# Side-chain swaps in a nanobody directed at a Streptomyces acyl carrier protein

The starting design is a 115-residue nanobody that sets all three CDR loops against a largely helical face of an acyl carrier protein from Streptomyces. Binding has not been measured: every structure and outcome here is computed.

Target sequence: MSQKAVTLSSDEILARVRVIVAEELELEDEPAAVDPSARFVEDFDADSLALIQILARIDKELTISVPVEEAENLVDLRTLADHVIALAGAERV

Starting nanobody: QLQLVESGGGLVQAGGSMRLSCAASRNIFGAYVGWHRQAPGKQRELVAKIVGSRTDYADSVKGRFTISRDNTKNTVYLQMNSLKVEDTAVYYCAADTYIDDVTYWGQGTQVTVSS

Here is the predicted structure of the unmutated complex.
């Protein structure tokens, strides 16, 4: 492809990930208010289906594919959002 | 907020091996993590980086150094084999986390390769 595609900024990716998490876990908090250190399973009672759906929506909506073997390490919004942004972004220093 | 502590440095003879550790005070799986080094009188340079399971290396260390992680210990490693005198430097661990909007650095660990 000779033209660079328009890509989402890190802020836009974070905002979209917050919405996906809040919706799939049926959280009462506004997406912007979700505690990034609260654990999906332990603090929000997420099950494995919800976690799979979160990753599937990120793939579908953001075109960012998180390898399934990494899912067990994405335990809260912080680890998930940082990882999705890192996978989407260019090299950082 | 996030502390990184390097360890494992020291004196080693050329041709030898050494493993550095970077222990994080919390889960950093999602972060971009890099090993950097700074030799006397030189600019700090990226040596190896890891994001999730993806790794990349500076040309000068490719084939000799391996970055890896143990997520149960929040620790990233740098295995250094076939060490050369020019690998002598202070080695730093760095982690970039977007949510915190900052790069965290360790204090560094000295690696000295003698001939």
């Amino acid at each position: 492809m000779s033209q660079k595609a328009v890509t989402l900024s890190s802020d836009e990716i974070l905002a979209r990930v917050r919405v996906i998490v809040a919706e799939e876990l049926e959280l009462e908090d506004e997406p912007a208010a979700v505690d990034p250190s609260a654990r999906f399973v332990e603090d929000f009672d997420a099950d494995s289906l919800a976690l799979i759906q979160i990753l599937a929506r990120i793939d579908k909506e953001l075109t960012i594919s998180v390898p399934v073997e990494e899912a067990e390490n994405l335990v809260d919004l912080r680890t998930l959002a940082d990882h999705v942004i890192a996978l989407a972004g260019a090299e950082r220093v | 907020q996030l502390q990184l502590v390097e360890s494992g440095g020291g004196l080693v003879q050329a041709g030898g091996s050494m493993r550095l550790s970077c222990a994080a005070s919390r889960n950093i799986f999602g972060a971009y993590v890099g090993w950097h080094r700074q030799a006397p009188g030189k600019q700090r340079e990226l040596v190896a980086k890891i994001v999730g399971s993806r790794t990349d290396y500076a040309d000068s260390v490719k084939g000799r150094f391996t970055i890896s992680r143990d997520n149960t210990k929040n620790t990233v490693y740098l295995q250094m084999n076939s060490l050369k005198v020019e690998d002598t430097a202070v080695y730093y661990c760095a982690a970039d986390t977007y949510i915190d909007d900052v790069t965290y650095w360790g204090q560094g660990t000295q690696v000295t390769v003698s001939s």

Residues are numbered sequentially along each chain, not by an antibody scheme, and belong to the binder unless labelled as the target's. In CDR1, F29 lies against target E70, N73, L74 and H83. In CDR2, S53 hydrogen-bonds to target E70, and K49 forms a salt bridge with target E91. CDR3 holds target D82 through the backbone of Y98 and I99, while D100 pairs with target R78. Each mutant is built on and compared with the parent sequence, the best design so far.

## 1. G30S

The first swap is G30S, which is predicted to hurt binding severely. G30 in CDR1 grazes target T79, D82, H83 and A86, and with serine the nanobody cannot be placed reliably. The site may lack room for a side chain, or the loop may need glycine's backbone freedom.

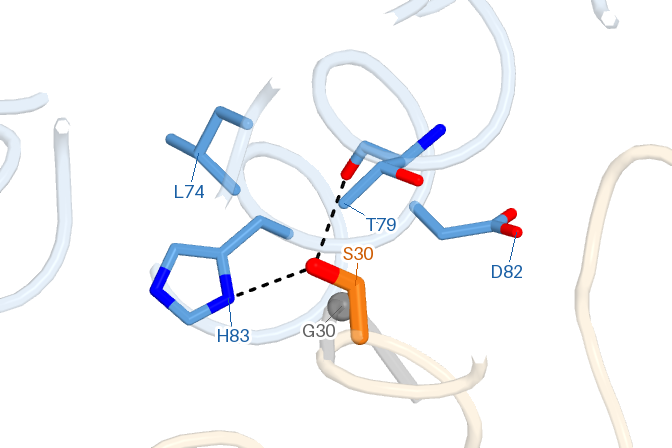
G30S beside target L74, T79, D82 and H83, with the old side chain gray, the new one orange and target residues blue. In every panel, a dashed line is a polar contact in that particular model; the description keeps to bonds found in a majority of the models.

## 2. N27Q/Y98R

N27Q/Y98R is a predicted loss for binding. N27 in CDR1 rests on target T79, while Y98 covers target S10, D11, L14 and I85 and hydrogen-bonds to that aspartate. The mutant has no dependable pose. Arginine may suit this partly nonpolar patch poorly, but either swap could be responsible.

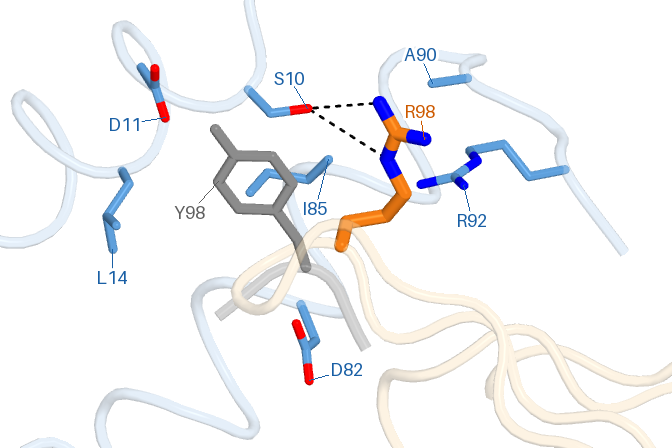
Y98R with target S10, D11, L14, D82 and I85.

## 3. Y98N

Y98N yields a binder expected to grip less firmly than the parent sequence. Its placement is again uncertain. Asparagine can hydrogen-bond, but is probably too short and polar to replace a ring spanning target L14 and I85.

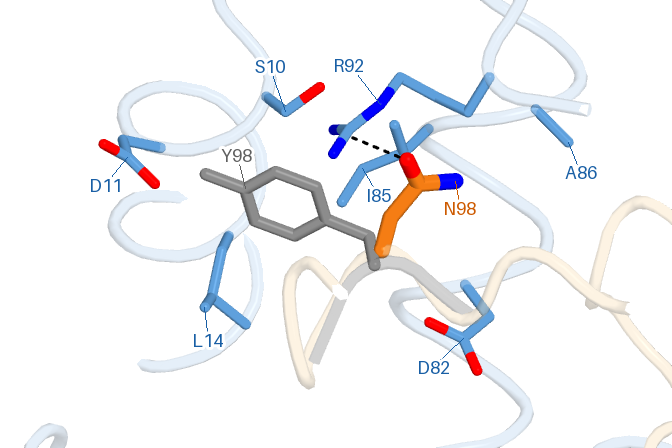
Y98N near target S10, D11, L14, D82 and I85.

## 4. V51E/G52R

For V51E/G52R, modelled binding is far worse. Both CDR2 residues originally skim the surface, V51 at target H83 and A86 and G52 at target E70 and H83. No convincing complex emerges afterwards. Long, charged side chains may be hard to accommodate here, though their effects cannot be separated.

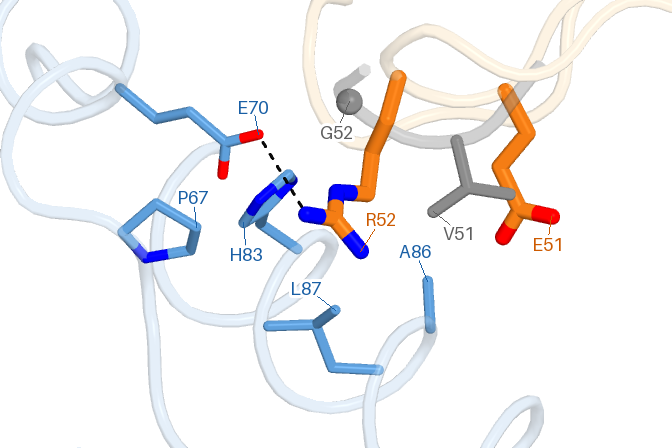
V51E/G52R with target P67, E70, H83, A86 and L87.

## 5. G30N

Next comes G30N, which is predicted to weaken binding greatly. Like serine, asparagine leaves the pose unresolved. Two setbacks with modest side chains suggest that the close approach to target D82 and H83 depends on glycine.

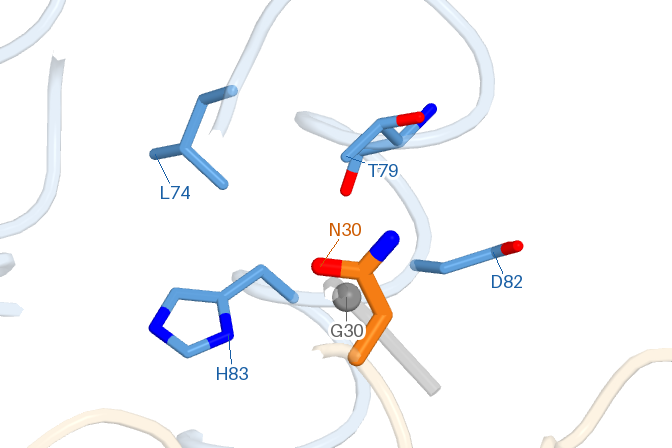
G30N beside target L74, T79, D82 and H83.

## 6. F29Y

F29Y is roughly binding-neutral in the prediction. The ring keeps its neighbours, and tyrosine adds a hydrogen bond to target E70. That bond may only repay the cost of taking polar groups out of water. F29 stays.

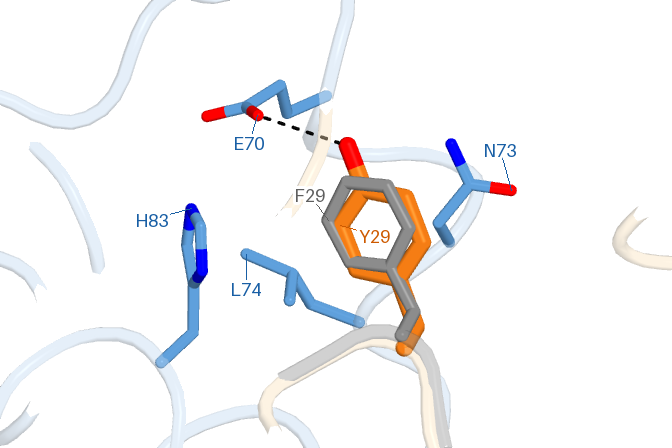
F29Y among target E70, N73, L74 and H83.

## 7. F29N

F29N gives a binder computed to hold about as firmly as the parent sequence. Asparagine retains only target N73 from the ring's contacts and hydrogen-bonds to its backbone. Elsewhere, G30 gains a bond to target H83, and Y32 and D96 reach target V93, while N71 and Y98 lose contacts. These shifts may offset one another, and the swap is not kept.

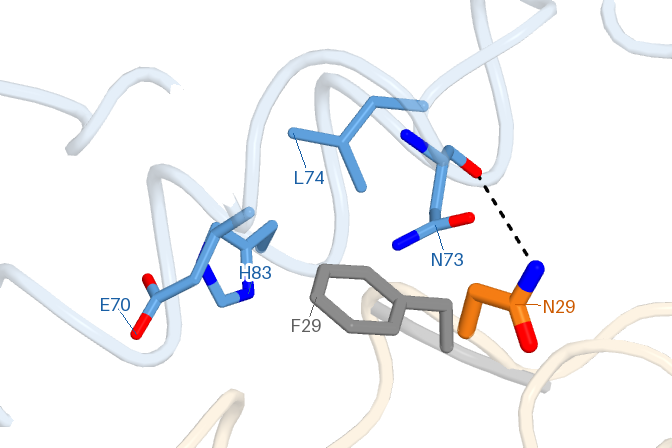
F29N among target E70, N73, L74 and H83.

## 8. S53Y

Set against the parent sequence, S53Y has better predicted binding. Tyrosine preserves the backbone hydrogen bond to target E70, trades serine's side-chain bond for packing against that glutamate, and hydrogen-bonds to target N73. Y32 also gains a bond to the backbone of target A86. The longer reach and broader surface plausibly explain the gain, and S53Y is carried forward.

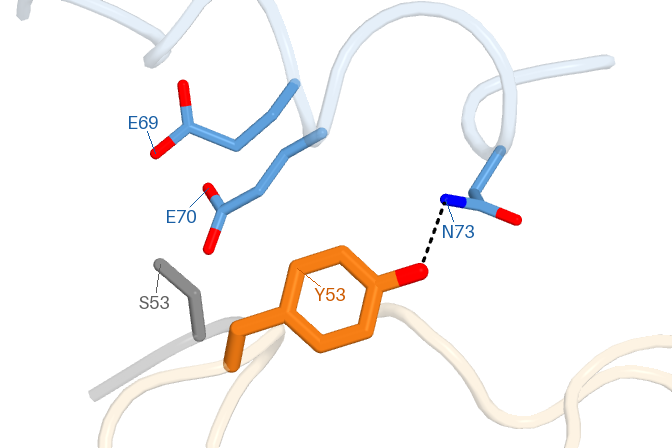
S53Y with target E69, E70 and N73.

## 9. Y53M/T103F

The next pair, Y53M/T103F, is expected to hurt binding. Methionine lies along target E69 and E70 and keeps the backbone bond, but gives up the bond to target N73. Y32 loses its bond too. In CDR3, T103 brushes target R92, whereas F103 finds no lasting partner. The missing tyrosine hydroxyl is a possible cause, but neither swap is tested alone.

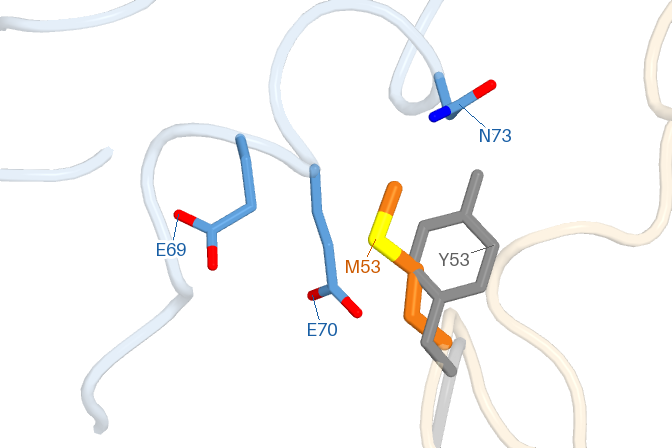
Y53M with target E69, E70 and N73.

## 10. Y98F

Y98F is essentially neutral for computed binding. Phenylalanine drops the contacts with target S10, D11 and L14, but sits on target I85 and A86 and keeps the backbone bond to target D82. Together with Y98N, this suggests that the ring matters more than its hydroxyl. The parent sequence is unchanged.

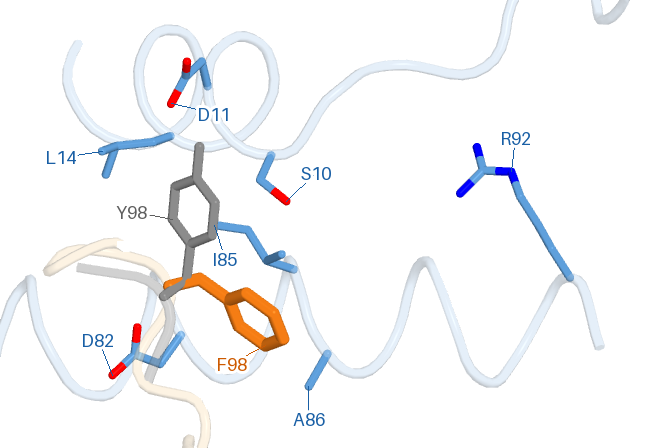
Y98F near target D11, L14, D82, I85 and A86.

## 11. T97D/Y98F

T97D/Y98F produces a binder predicted to grip more firmly. T97 in CDR3 hardly meets target D82, whereas D97 forms a salt bridge with target R78, despite lying near that same acidic neighbour. F98 contacts target S10, I85, A90 and R92. G30 gains a backbone bond to target H83, while Y32, N71 and I99 each lose a hydrogen bond.

Because Y98F alone is neutral, the new charge pair is the likely source of the gain, though cooperation between the swaps is possible. Both join the parent sequence.

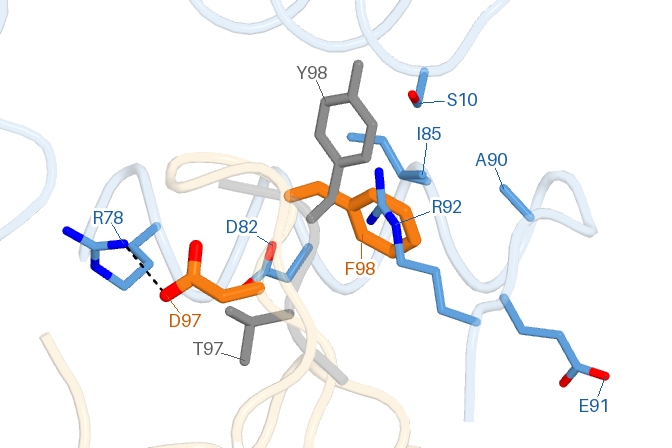
T97D/Y98F with target S10, R78, D82, I85, A90 and R92.

## 12. I99L

Modelled binding of I99L is about equivalent to that of the parent sequence. Both isomers nestle against target L14, P36 and R78, so this patch appears to accept either shape. Leucine restores the backbone bond to target D82 without evident benefit, and I99 remains.

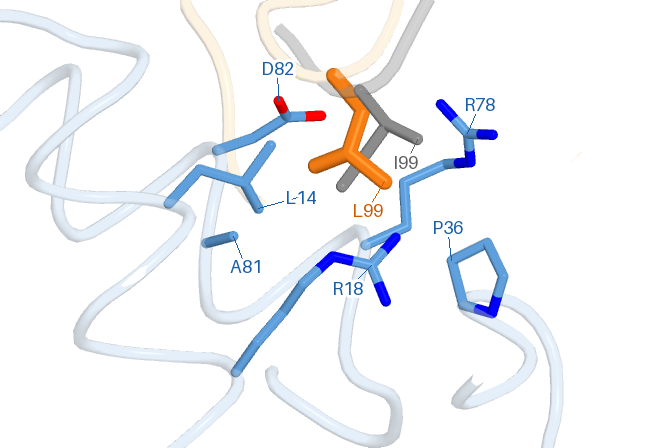
I99L against target L14, P36, R78 and D82.

## 13. G34W

With G34W, binding is predicted to weaken. G34, at the end of CDR1, only just reaches V93, the target's last residue. Tryptophan makes no stable contact, and Y32 and D96 both lose their hold on that valine, although N71 regains its bond to target N73. The bulky ring may displace the target's tail.

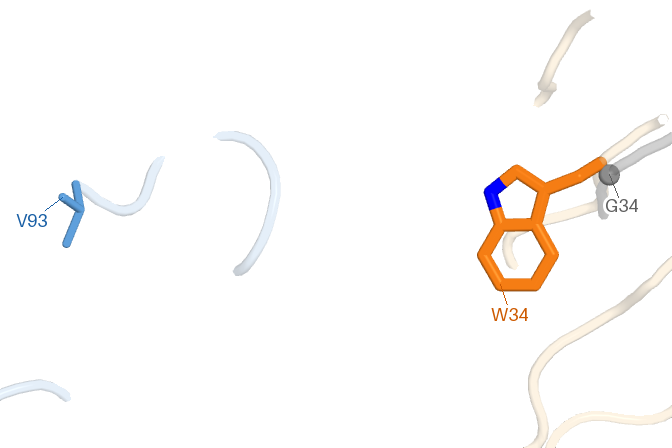
G34W with target V93.

## 14. Y32P

Y32P is a predicted gain for binding. Proline in CDR1 keeps tyrosine's contacts with target A86 and E91 but releases target V93, which now meets K49. F98 shifts from target S10 to target A86, I99 adds target L77, and R54 loses a salt bridge with target E70. The contacts alone do not explain the gain, though a smaller, stiffer residue may let its neighbours settle better. Y32P is kept.

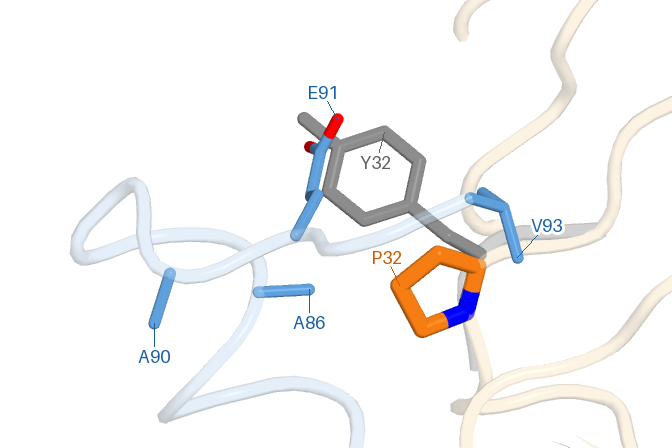
Y32P beside target A86, A90, E91 and V93.

## 15. K49R/G52A

K49R/G52A yields a binder expected to hold less firmly. Arginine bonds to the backbone of target V93 but lacks lysine's salt bridge with target E91. Alanine presses on target E70, and R54 pairs with that glutamate again, while the backbone bonds from G30 to target H83 and from Y53 to target E70 disappear. The losses seem to outweigh the additions, with neither swap isolated as the cause.

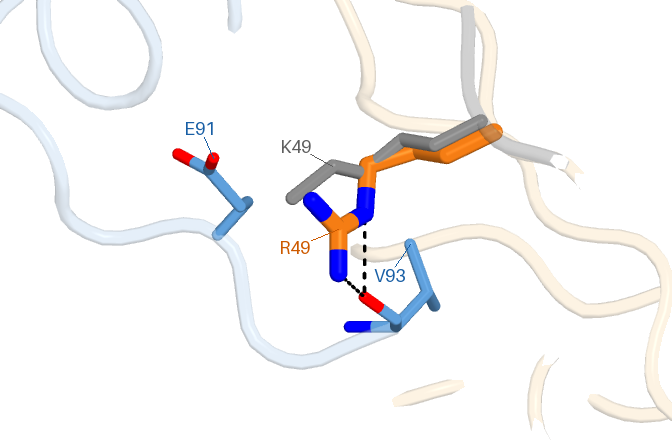
K49R with target E91 and V93.

## 16. G34E

Compared with the parent sequence, G34E has far worse computed binding. The faint contact with target V93 vanishes, glutamate finds no steady partner, and the nanobody docks differently. As with tryptophan, added bulk may disturb the space beside the target's tail.

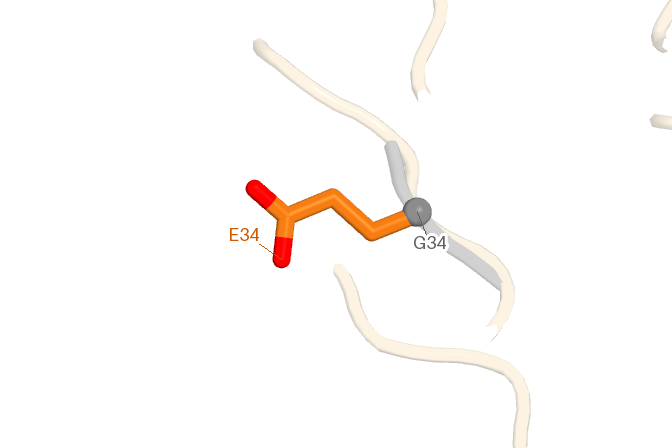
G34E, with the old binder laid onto the new pose and no target residue near enough to draw.

## What this target wants from a binder

The best design is Y32P/S53Y/T97D/Y98F, with a confidently modelled interface and predicted binding far better than the start.

Final nanobody: QLQLVESGGGLVQAGGSMRLSCAASRNIFGAPVGWHRQAPGKQRELVAKIVGYRTDYADSVKGRFTISRDNTKNTVYLQMNSLKVEDTAVYYCAADDFIDDVTYWGQGTQVTVSS

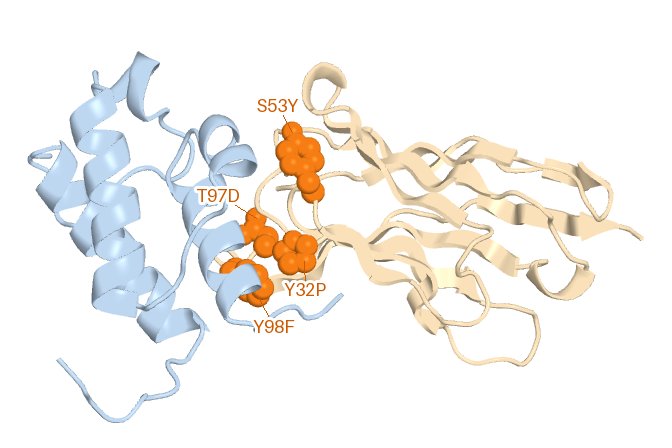
The final complex, with the target pale blue, the binder pale orange and side chains that differ from the start as orange spheres.

The predictions favor a CDR3 that combines acidic and nonpolar side chains. D97 and D100 pair with target R78, D101 pairs with target R92, and D96 bonds to the backbone of the target's tail. Position 98 suits an aromatic ring over target I85, and position 99 takes isoleucine or leucine against target L14 and P36.

In CDR2, they favor tyrosine at 53, spanning target E70 and N73, while K49 and R54 supply positive charge to target E91. In CDR1, they favor proline over tyrosine at 32, and glycine at 30, whose backbone bonds to target H83. Position 29 tolerates phenylalanine, tyrosine or asparagine.

The predictions argue against replacing G30 or G34, or putting a small polar residue at 98. Replacing G52 also looks unfavorable, although that evidence comes only from paired swaps. An added hydrogen bond does not by itself ensure stronger predicted binding.